Designing an antibody against a HicB family protein

Target, a HicB family protein: MKTFTFKAVVEKDDGKWVAYVAELRDKGGATWGDTREEAIRNLEEVIRLLLEDMEECGELNLFEEKLRKKGVKISLEPFISVTV

Starting antibody Fv, with heavy chain (HC) and light chain (LC) each numbered sequentially: VH: QVQLQESGPGLVKPSETLSLTCTVSGGSITSLMYSWGWIRQPPGKGLEWIGSIYHDGTTYYNPSLKSRVTISVDTSKNQFSLKMNSMTAADTAVYYCARESSGYSKNGNYEASIPFDYWGQGTLVTVSS VL: QSALTQPPSVSGAPGQRVAISCTGSSANVSPRSIFHWYQQLPRTAPKLLIYGSSVRPSGVPDRFSGSQSGTSASLVITGLQPEDEADYFCQSTRLSTQITVFGTGTKVTVL

Co-folded model of the target and the binder:
Amino acid sequence: MKTFTFKAVVEKDDGKWVAYVAELRDKGGATWGDTREEAIRNLEEVIRLLLEDMEECGELNLFEEKLRKKGVKISLEPFISVTV
Amino acid sequence: QVQLQESGPGLVKPSETLSLTCTVSGGSITSLMYSWGWIRQPPGKGLEWIGSIYHDGTTYYNPSLKSRVTISVDTSKNQFSLKMNSMTAADTAVYYCARESSGYSKNGNYEASIPFDYWGQGTLVTVSS
Amino acid sequence: QSALTQPPSVSGAPGQRVAISCTGSSANVSPRSIFHWYQQLPRTAPKLLIYGSSVRPSGVPDRFSGSQSGTSASLVITGLQPEDEADYFCQSTRLSTQITVFGTGTKVTVL
């Protein structure tokens, strides 16, 4: 069981709410919703599916190493935590 | 309603660079809800995805074309562009631009990777000496 | 390889049912891949027909339906009509790489 914690960006855009994380932009990692809360829930689901796909393809360990090499970052908010 | 229009030369000489632009109207290119793609279709053949770009510059390429393709965005003109180097006769095709959605539908269902929902009319590019 | 496999052609009489298969390989799809379908009438741009494996956009008749099992997808047309004569392409995007692949295309002929 692994838990990943990301700093999420959540922005209002043309009557919708867009959510993404910087660490996953090269893999898509963006979504939207009709409310801020919906966009955040959708982002958690997108991230879960991305991590599960990487695990099934044997790429998750490389992604974990890439995250560790970026170091520890202190961020205020918001955070998305995903367990796989 | 969103509309896309390809523009650029219809004839390119072998070994030269193709340069196409897609102009988006009826909607803004500056949203991460959408990415903007280039797809081509050789006459009488199937569709081949070339690549897609978000307005923040994040870009994805077909691996078989990546070495000679550049996709870029100009948000001030609401446009995105394709450059493809080293053109050959095999690159003769209709070139389309299209919009792709990165969003989900609501109601707790993951139904919604909405792919290319709006397409330009296409522009024929012929590679000939 | 870069294409999803579809039969080159299928045919049916008006009112009948046709089905089009779309099969990926481990090189271009994963179990998480989602399939989409496009209709292309002669000399026109493709039109989105089915997305998310089974969802019809507004304006697409309910005689079109899609389904997915693993790395394969199917488009079914019931009550076949003459205007359904077109080329049909499937598409999949690999979630973790964002690489998009189209199918080889299927010509539907209405007899």
């Amino acid at each position: 069981m692994k838990t990943f914690t990301f700093k999420a960006v959540v922005e209002k855009d043309d009557g919708k709410w867009v959510a993404y994380v910087a660490e996953l932009r090269d893999k898509g990692g963006a979504t939207w919703g009709d409310t801020r809360e919906e966009a955040i829930r959708n982002l958690e689901e997108v991230i879960r599916l991305l991590l599960e796909d990487m695990e099934e393809c044997g790429e998750l360990n490389l992604f974990e190493e890439k995250l560790r090499k970026k170091g520890v970052k202190i961020s205020l908010e918001p955070f998305i935590s995903v367990t796989v | 309603q969103v509309q896309l229009q390809e523009s650029g030369p219809g004839l390119v000489k072998p070994s030269e660079t193709l340069s196409l632009t897609c102009t988006v109207s009826g909607g803004s290119i500056t949203s991460l809800m959408y990415s903007w793609g280039w797809i081509r279709q050789p006459p009488g053949k199937g569709l081949e995805w070339i690549g897609s770009i978000y307005h923040d510059g994040t870009t994805y390429y077909n691996p078989s074309l990546k070495s000679r393709v550049t996709i870029s965005v100009d948000t001030s003109k609401n446009q995105f562009s394709l450059k493809m180097n080293s053109m050959t006769a095999a690159d003769t095709a209709v070139y389309y631009c299209a919009r792709e959605s990165s969003g989900y539908s609501k109601n707790g269902n993951y139904e919604a990777s909405i792919p290319f929902d709006y397409w330009g009319q296409g522009t024929l590019v012929t590679v000939s000496s | 390889q870069s294409a999803l496999t579809q039969p080159p052609s299928v045919s049916g009489a008006p009112g009948q049912r046709v089905a089009i298969s779309c099969t990926g390989s481990s090189a271009n799809v994963s179990p998480r891949s989602i399939f989409h379908w496009y209709q292309q009438l002669p000399r026109t741009a493709p039109k989105l027909l089915i997305y998310g494996s089974s969802v019809r956009p507004s304006g697409v008749p309910d005689r079109f339906s899609g389904s997915q099992s693993g790395t394969s997808a199917s488009l079914v047309i019931t009550g076949l009509q003459p205007e359904d004569e077109a080329d049909y392409f499937c598409q999949s995007t690999r979630l973790s790489t964002q690489i998009t692949v189209f199918g080889t295309g299927t010509k539907v002929t209405v007899l």

Every structure and binding effect described here is predicted by computation, not measured.

Round 1. With the starting design as the template, what happens if we change HC Ser31 to Trp, HC Ser102 to Asp and HC Gly103 to Phe?

Result: Predicted binding is much weaker, and the template stays. Ser31 in CDR-H1 donates a small polar group to a hydrogen bond with target Asp13, while Ser102 and Gly103 in CDR-H3 lie at the edge of contact with target Thr31 and Trp32. The variant has no reliable modelled pose. Large rings may crowd these sites, but we cannot blame any single mutation.

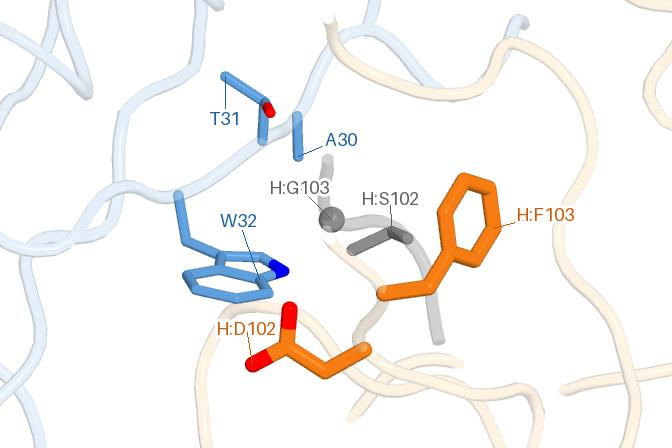
HC Ser102 to Asp and HC Gly103 to Phe, laid onto the template's pose near target Ala30, Thr31 and Trp32, with old side chains gray, new ones orange and target residues blue. These views use one predicted model apiece and draw its polar contacts as dashes; the text counts only contacts that most of the models share.

Round 2. How does the design fare with HC Tyr54 to Leu, HC Asp56 to Glu and LC Gln98 to Gly?

Result: The combination is expected to hurt badly and is dropped. In the template's CDR-H2, Tyr54 rests against target Arg25 and Asp56 forms a salt bridge with it. Gln98 in CDR-L3 lies against target Lys27 and Gly28 in the same loop. The variant cannot be placed with confidence, perhaps because its hold on that loop is disturbed from both chains at once.

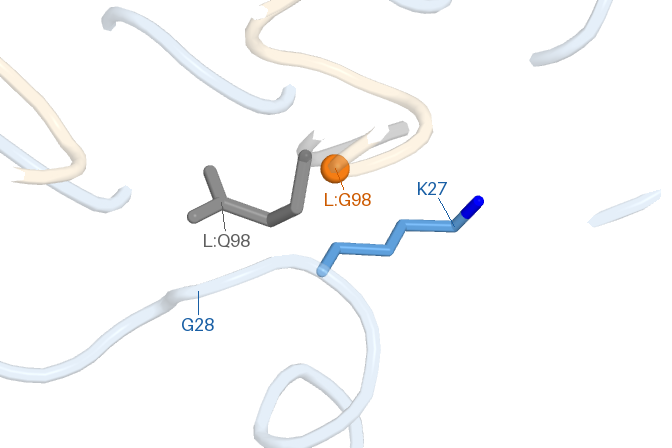
LC Gln98 to Gly, with target Lys27 and Gly28.

Round 3. What about HC Tyr54 to His on its own?

Result: Predicted binding weakens, so Tyr54 stays. Histidine keeps a ring, but a smaller and more polar one, which may make a poorer surface for target Arg25. With no dependable pose for the variant, that remains an inference.

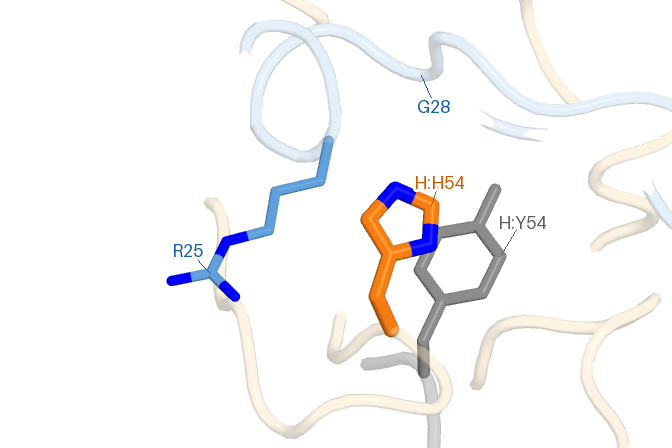
HC Tyr54 to His, with target Arg25 and Gly28.

Round 4. What does HC Asp56 to Gln do?

Result: This mutation is expected to hurt, and we keep the template. Glutamine is longer than aspartate and neutral, so it cannot form the salt bridge to target Arg25. Either difference could matter, and the variant's position is too uncertain to show which.

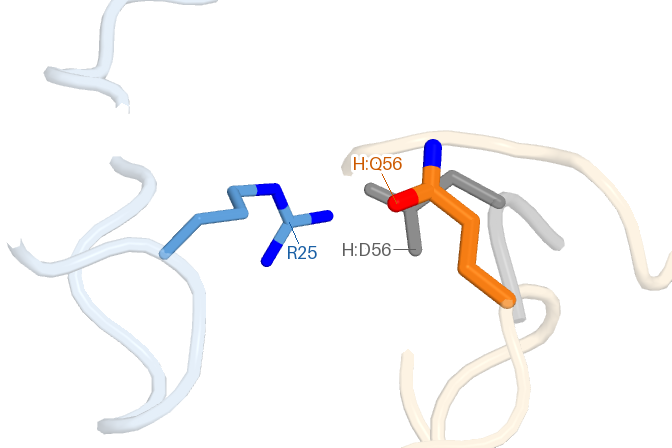
HC Asp56 to Gln, with target Arg25.

Round 5. Suppose we combine HC Leu32 to Val, HC Gly103 to Ser and HC Lys106 to Leu?

Result: The variant has weaker predicted binding and is set aside. Leu32 in CDR-H1 nestles against target Tyr20, which a shorter valine might not reach. In CDR-H3, Gly103 grazes target Thr31 and Trp32, and Lys106 only brushes the acidic Asp34 and Glu38. No trustworthy pose emerges, so lost reach, added bulk and lost charge are all possible causes.

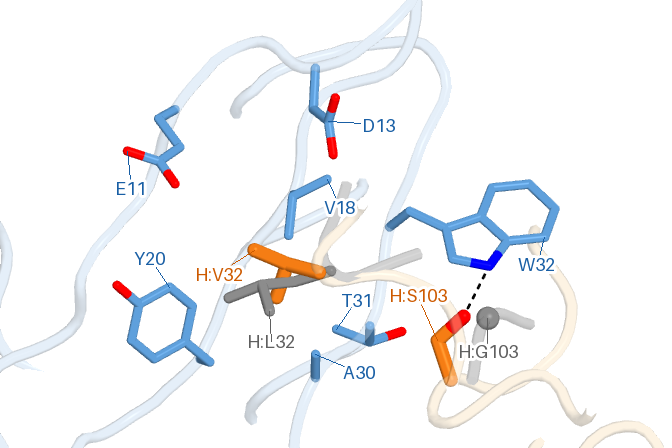
HC Leu32 to Val and HC Gly103 to Ser, with target Glu11, Asp13, Val18, Tyr20, Ala30, Thr31 and Trp32.

Round 6. And if we change HC Asp56 to Asn?

Result: Binding is predicted to be weaker, and Asp56 remains. The new contacts are uncertain, but asparagine has nearly the shape of aspartate without its charge. Together with the glutamine result, this suggests that the negative charge facing target Arg25 matters.

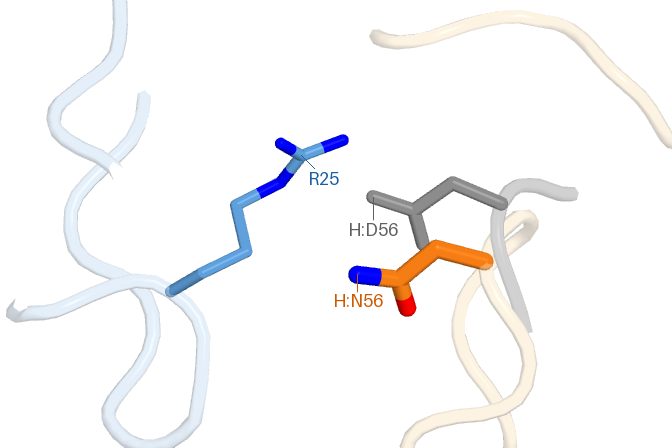
HC Asp56 to Asn, with target Arg25.

Round 7. What comes of HC Met33 to His?

Result: Histidine is expected to hurt, so the template is unchanged. Met33 in CDR-H1 lies across target Lys16, Val18 and Trp32, all on strands. A short, stiff ring may cover that surface less well than a flexible chain, although the variant yields no firm pose to check.

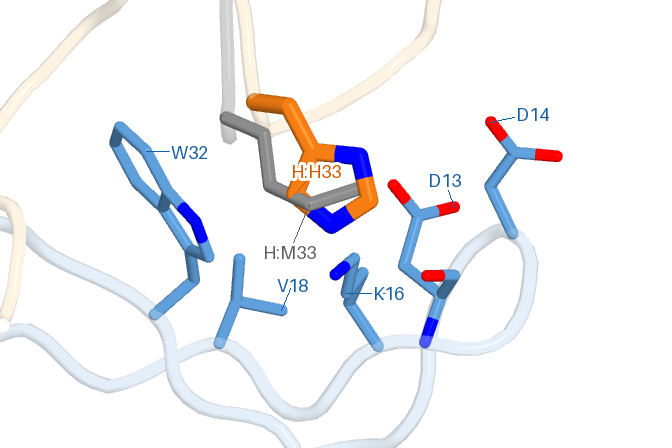
HC Met33 to His, with target Asp13, Asp14, Lys16, Val18 and Trp32.

Round 8. What is the effect of HC Tyr104 to Ser?

Result: Predicted binding stays about the same, and we retain Tyr104. The tyrosine in CDR-H3 leans on Asn42 in a target helix, whereas serine touches target Trp32 instead. Either the contacts trade evenly or neither contributes much.

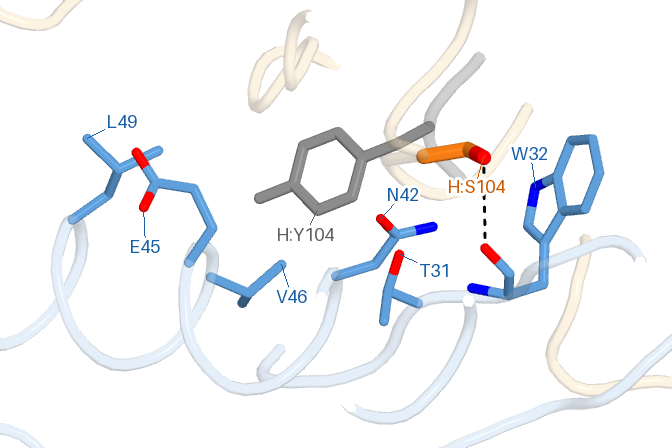
HC Tyr104 to Ser, with target Thr31, Trp32, Asn42, Glu45, Val46 and Leu49.

Round 9. How does the interface respond to HC Tyr60 to Phe?

Result: Predicted binding is stronger, and this variant becomes the template. Tyr60 in CDR-H2 hydrogen-bonds to the backbone of target Arg25 and Gly28 and touches Asp26. Phenylalanine lacks the hydroxyl and gives up those bonds, but its ring lies along target Asp26, Lys27 and Gly28. Elsewhere, HC Tyr110 gains contact with target Asn42, and LC Ser96 gains a backbone hydrogen bond with target Lys27. A hydroxyl must shed water to bond at an interface, so a closer fit of the bare ring may be worth more here.

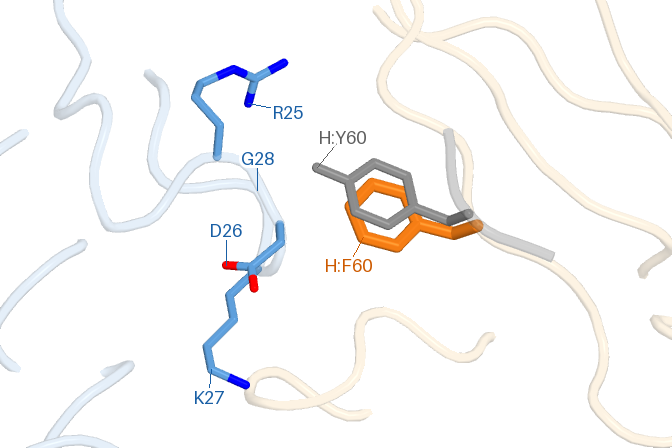
HC Tyr60 to Phe, with target Arg25, Asp26, Lys27 and Gly28.

Round 10. What follows from HC Met33 to Arg, HC Ala112 to Tyr and HC Ile114 to Leu together?

Result: The set is expected to help, and all three mutations enter the template. Arg33 keeps methionine's contacts with target Lys16, Val18 and Trp32 and adds a salt bridge to Asp13. Unlike histidine, it offers a long flexible stem with a charged tip. In CDR-H3, Ala112 scarcely reaches target Leu49, while Tyr112 sits against Val46 on that helix. Position 114 has no lasting target contact before or after. Contact with target Glu56 also passes from LC Pro31 to LC Arg32. Arg33 and Tyr112 are both plausible contributors, but this round cannot separate them.

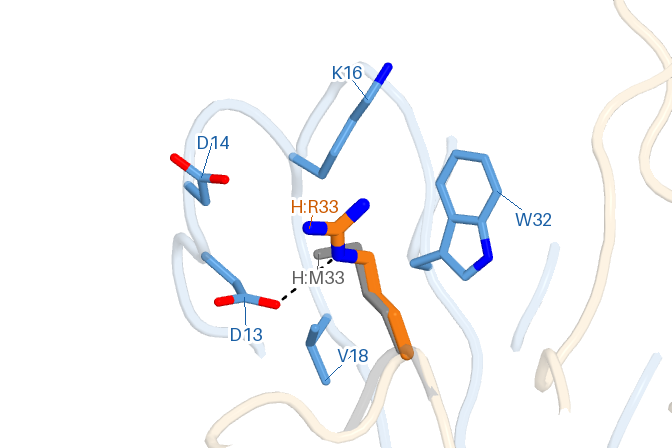
HC Met33 to Arg, with target Asp13, Asp14, Lys16, Val18 and Trp32.

Round 11. Where do HC Thr58 to Ile, HC Ser102 to Ile and LC Ser96 to His take us?

Result: There is little change in predicted binding, and none is adopted in this round. Ile58 in CDR-H2 still touches target Arg25 but loses threonine's hydrogen bond to it. Ser102 hardly meets target Ala30, whereas Ile102 covers Ala30, Thr31 and Trp32. LC His96 in CDR-L3 keeps serine's hydrogen bonds to target Asp53 and its contact with Met54, while reaching Cys57 and hydrogen-bonding to Glu59. HC Tyr104 picks up target Trp32 and LC Arg32 picks up Leu49, but HC Leu32 loses Arg25. The contacts broaden overall, so they do not explain the flat outcome.

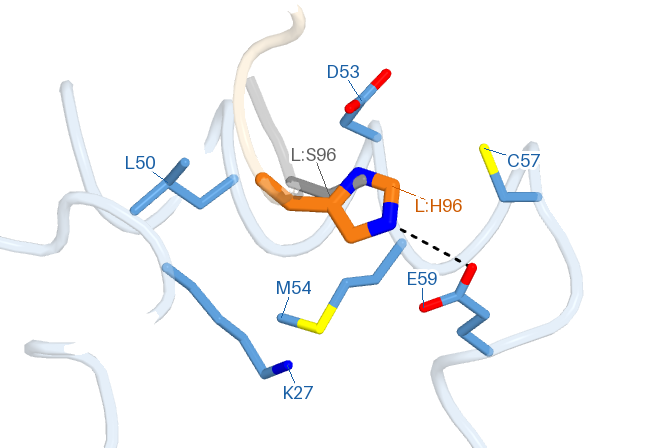
LC Ser96 to His, with target Lys27, Leu50, Asp53, Met54, Cys57 and Glu59.

Round 12. What if we change HC Asp56 to Gly?

Result: Predicted binding is far weaker, and the mutation is discarded. Glycine removes the side chain that pairs with target Arg25 and may loosen CDR-H2 as well. The variant has no well-defined pose. Every neutral replacement has now fared worse, while glutamate, which keeps the charge but adds length, lost in company with other mutations.

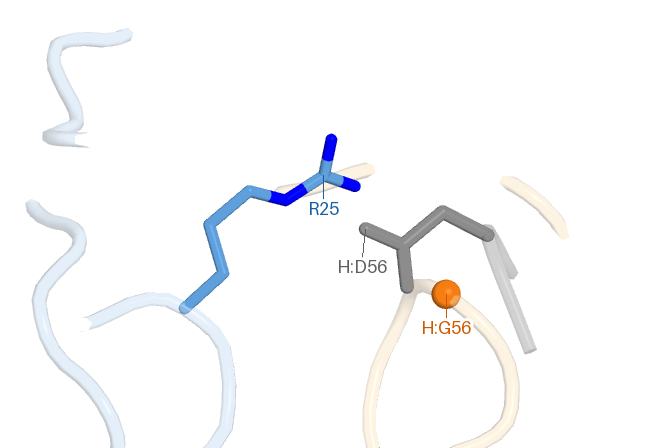
HC Asp56 to Gly, with target Arg25.

Round 13. What do we get from HC Leu32 to Met?

Result: The mutation is expected to make little difference, so Leu32 stays. In this template, leucine touches target Val18, Tyr20 and Arg25. Methionine keeps Tyr20 and Arg25 but lets go of Val18, suggesting that either hydrophobic chain is long enough for the contacts that matter.

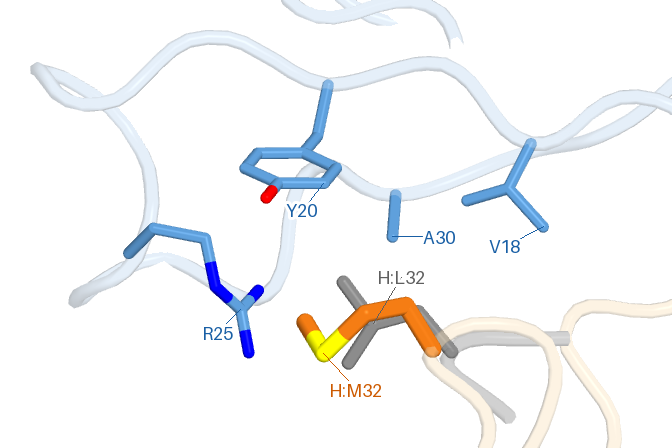
HC Leu32 to Met, with target Val18, Tyr20, Arg25 and Ala30.

Round 14. How about HC Arg33 to Gly?

Result: This is expected to hurt greatly, and we keep Arg33. Glycine can supply neither the salt bridge to target Asp13 nor the cover over Lys16, Val18 and Trp32, and the variant cannot be positioned reliably. Across methionine, histidine, arginine and glycine, the pattern points to a need for a long side chain.

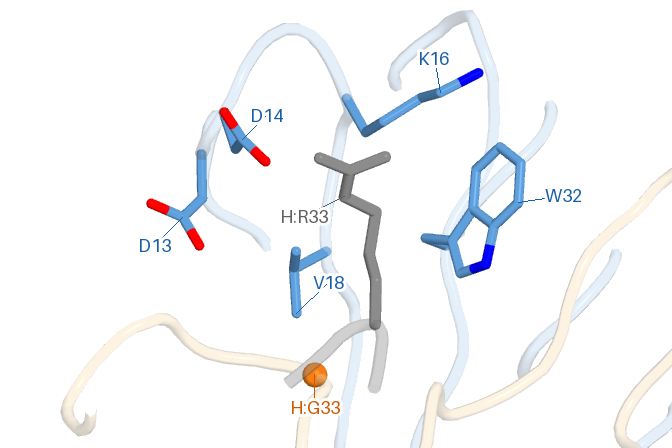
HC Arg33 to Gly, with target Asp13, Asp14, Lys16, Val18 and Trp32.

Round 15. What happens with HC Thr58 to Ile, HC Ser105 to Lys and LC Ser96 to His?

Result: Predicted binding grows stronger, and all three mutations are carried forward. Ser105 in CDR-H3 only skims target Trp32 and Glu38, whereas lysine lays its stem on Trp32 and forms salt bridges with Asp34 and Glu38. Ile58 trades threonine's hydrogen bond to target Arg25 for contact with Asp26, while still touching Arg25. LC His96 again holds target Asp53 and Met54 and extends to Cys57 and Glu59. HC Tyr54 gains contact with target Gly28, and LC Leu95 gains a backbone hydrogen bond with Asp53, while LC Arg32 stops packing against Glu56. The comparison with round 11 points toward Lys105, but Ile102 may have masked a benefit from the shared mutations there.

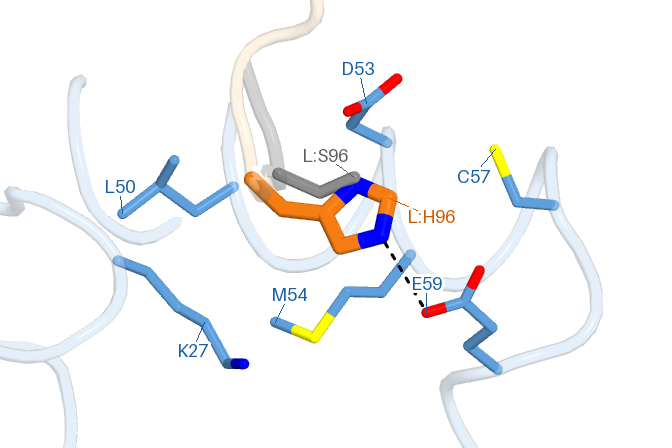
LC Ser96 to His, with target Lys27, Leu50, Asp53, Met54, Cys57 and Glu59.

This template is the best design overall, with a confidently modelled interface and far stronger predicted binding than the start. It carries HC Arg33, Ile58, Phe60, Lys105, Tyr112 and Leu114, along with LC His96.

Final sequence: VH: QVQLQESGPGLVKPSETLSLTCTVSGGSITSLRYSWGWIRQPPGKGLEWIGSIYHDGITFYNPSLKSRVTISVDTSKNQFSLKMNSMTAADTAVYYCARESSGYKKNGNYEYSLPFDYWGQGTLVTVSS VL: QSALTQPPSVSGAPGQRVAISCTGSSANVSPRSIFHWYQQLPRTAPKLLIYGSSVRPSGVPDRFSGSQSGTSASLVITGLQPEDEADYFCQSTRLHTQITVFGTGTKVTVL

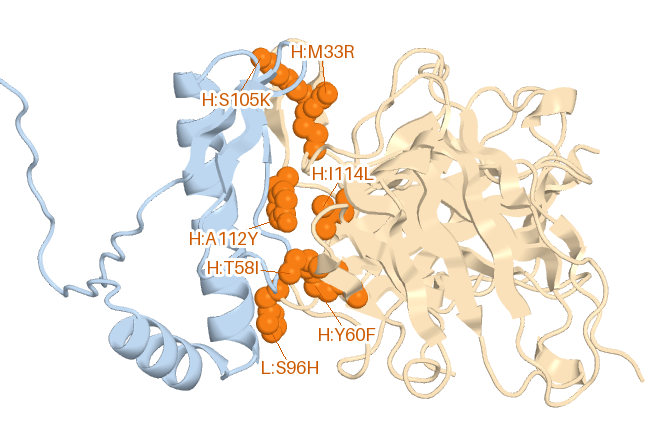
The final complex, with the target pale blue, the binder pale orange and side chains that differ from the start as orange spheres.

So what does this target want? At its loop from Arg25 to Gly28, the predictions favor aspartate at HC 56 for the salt bridge, tyrosine at HC 54 and phenylalanine at HC 60. On its strands, they favor a long side chain at HC 33, with arginine both covering target Val18 and Trp32 and reaching Asp13. Leucine or methionine serves at HC 32, against target Tyr20.

With less certainty, because these mutations arrive in groups, they favor lysine at HC 105 for target Asp34 and Glu38, tyrosine at HC 112 for target Val46 and Leu49, and histidine at LC 96 for target Asp53 and Glu59. Isoleucine is accommodated at HC 58, and HC 104 tolerates a small residue.

The predictions argue against neutral residues at HC 56, histidine or glycine at HC 33, and histidine at HC 54. HC Ser31 and Gly103, which hydrogen-bond to target Asp13 and Trp32 respectively in the final model, are best left small, though their replacements are only tested alongside other mutations.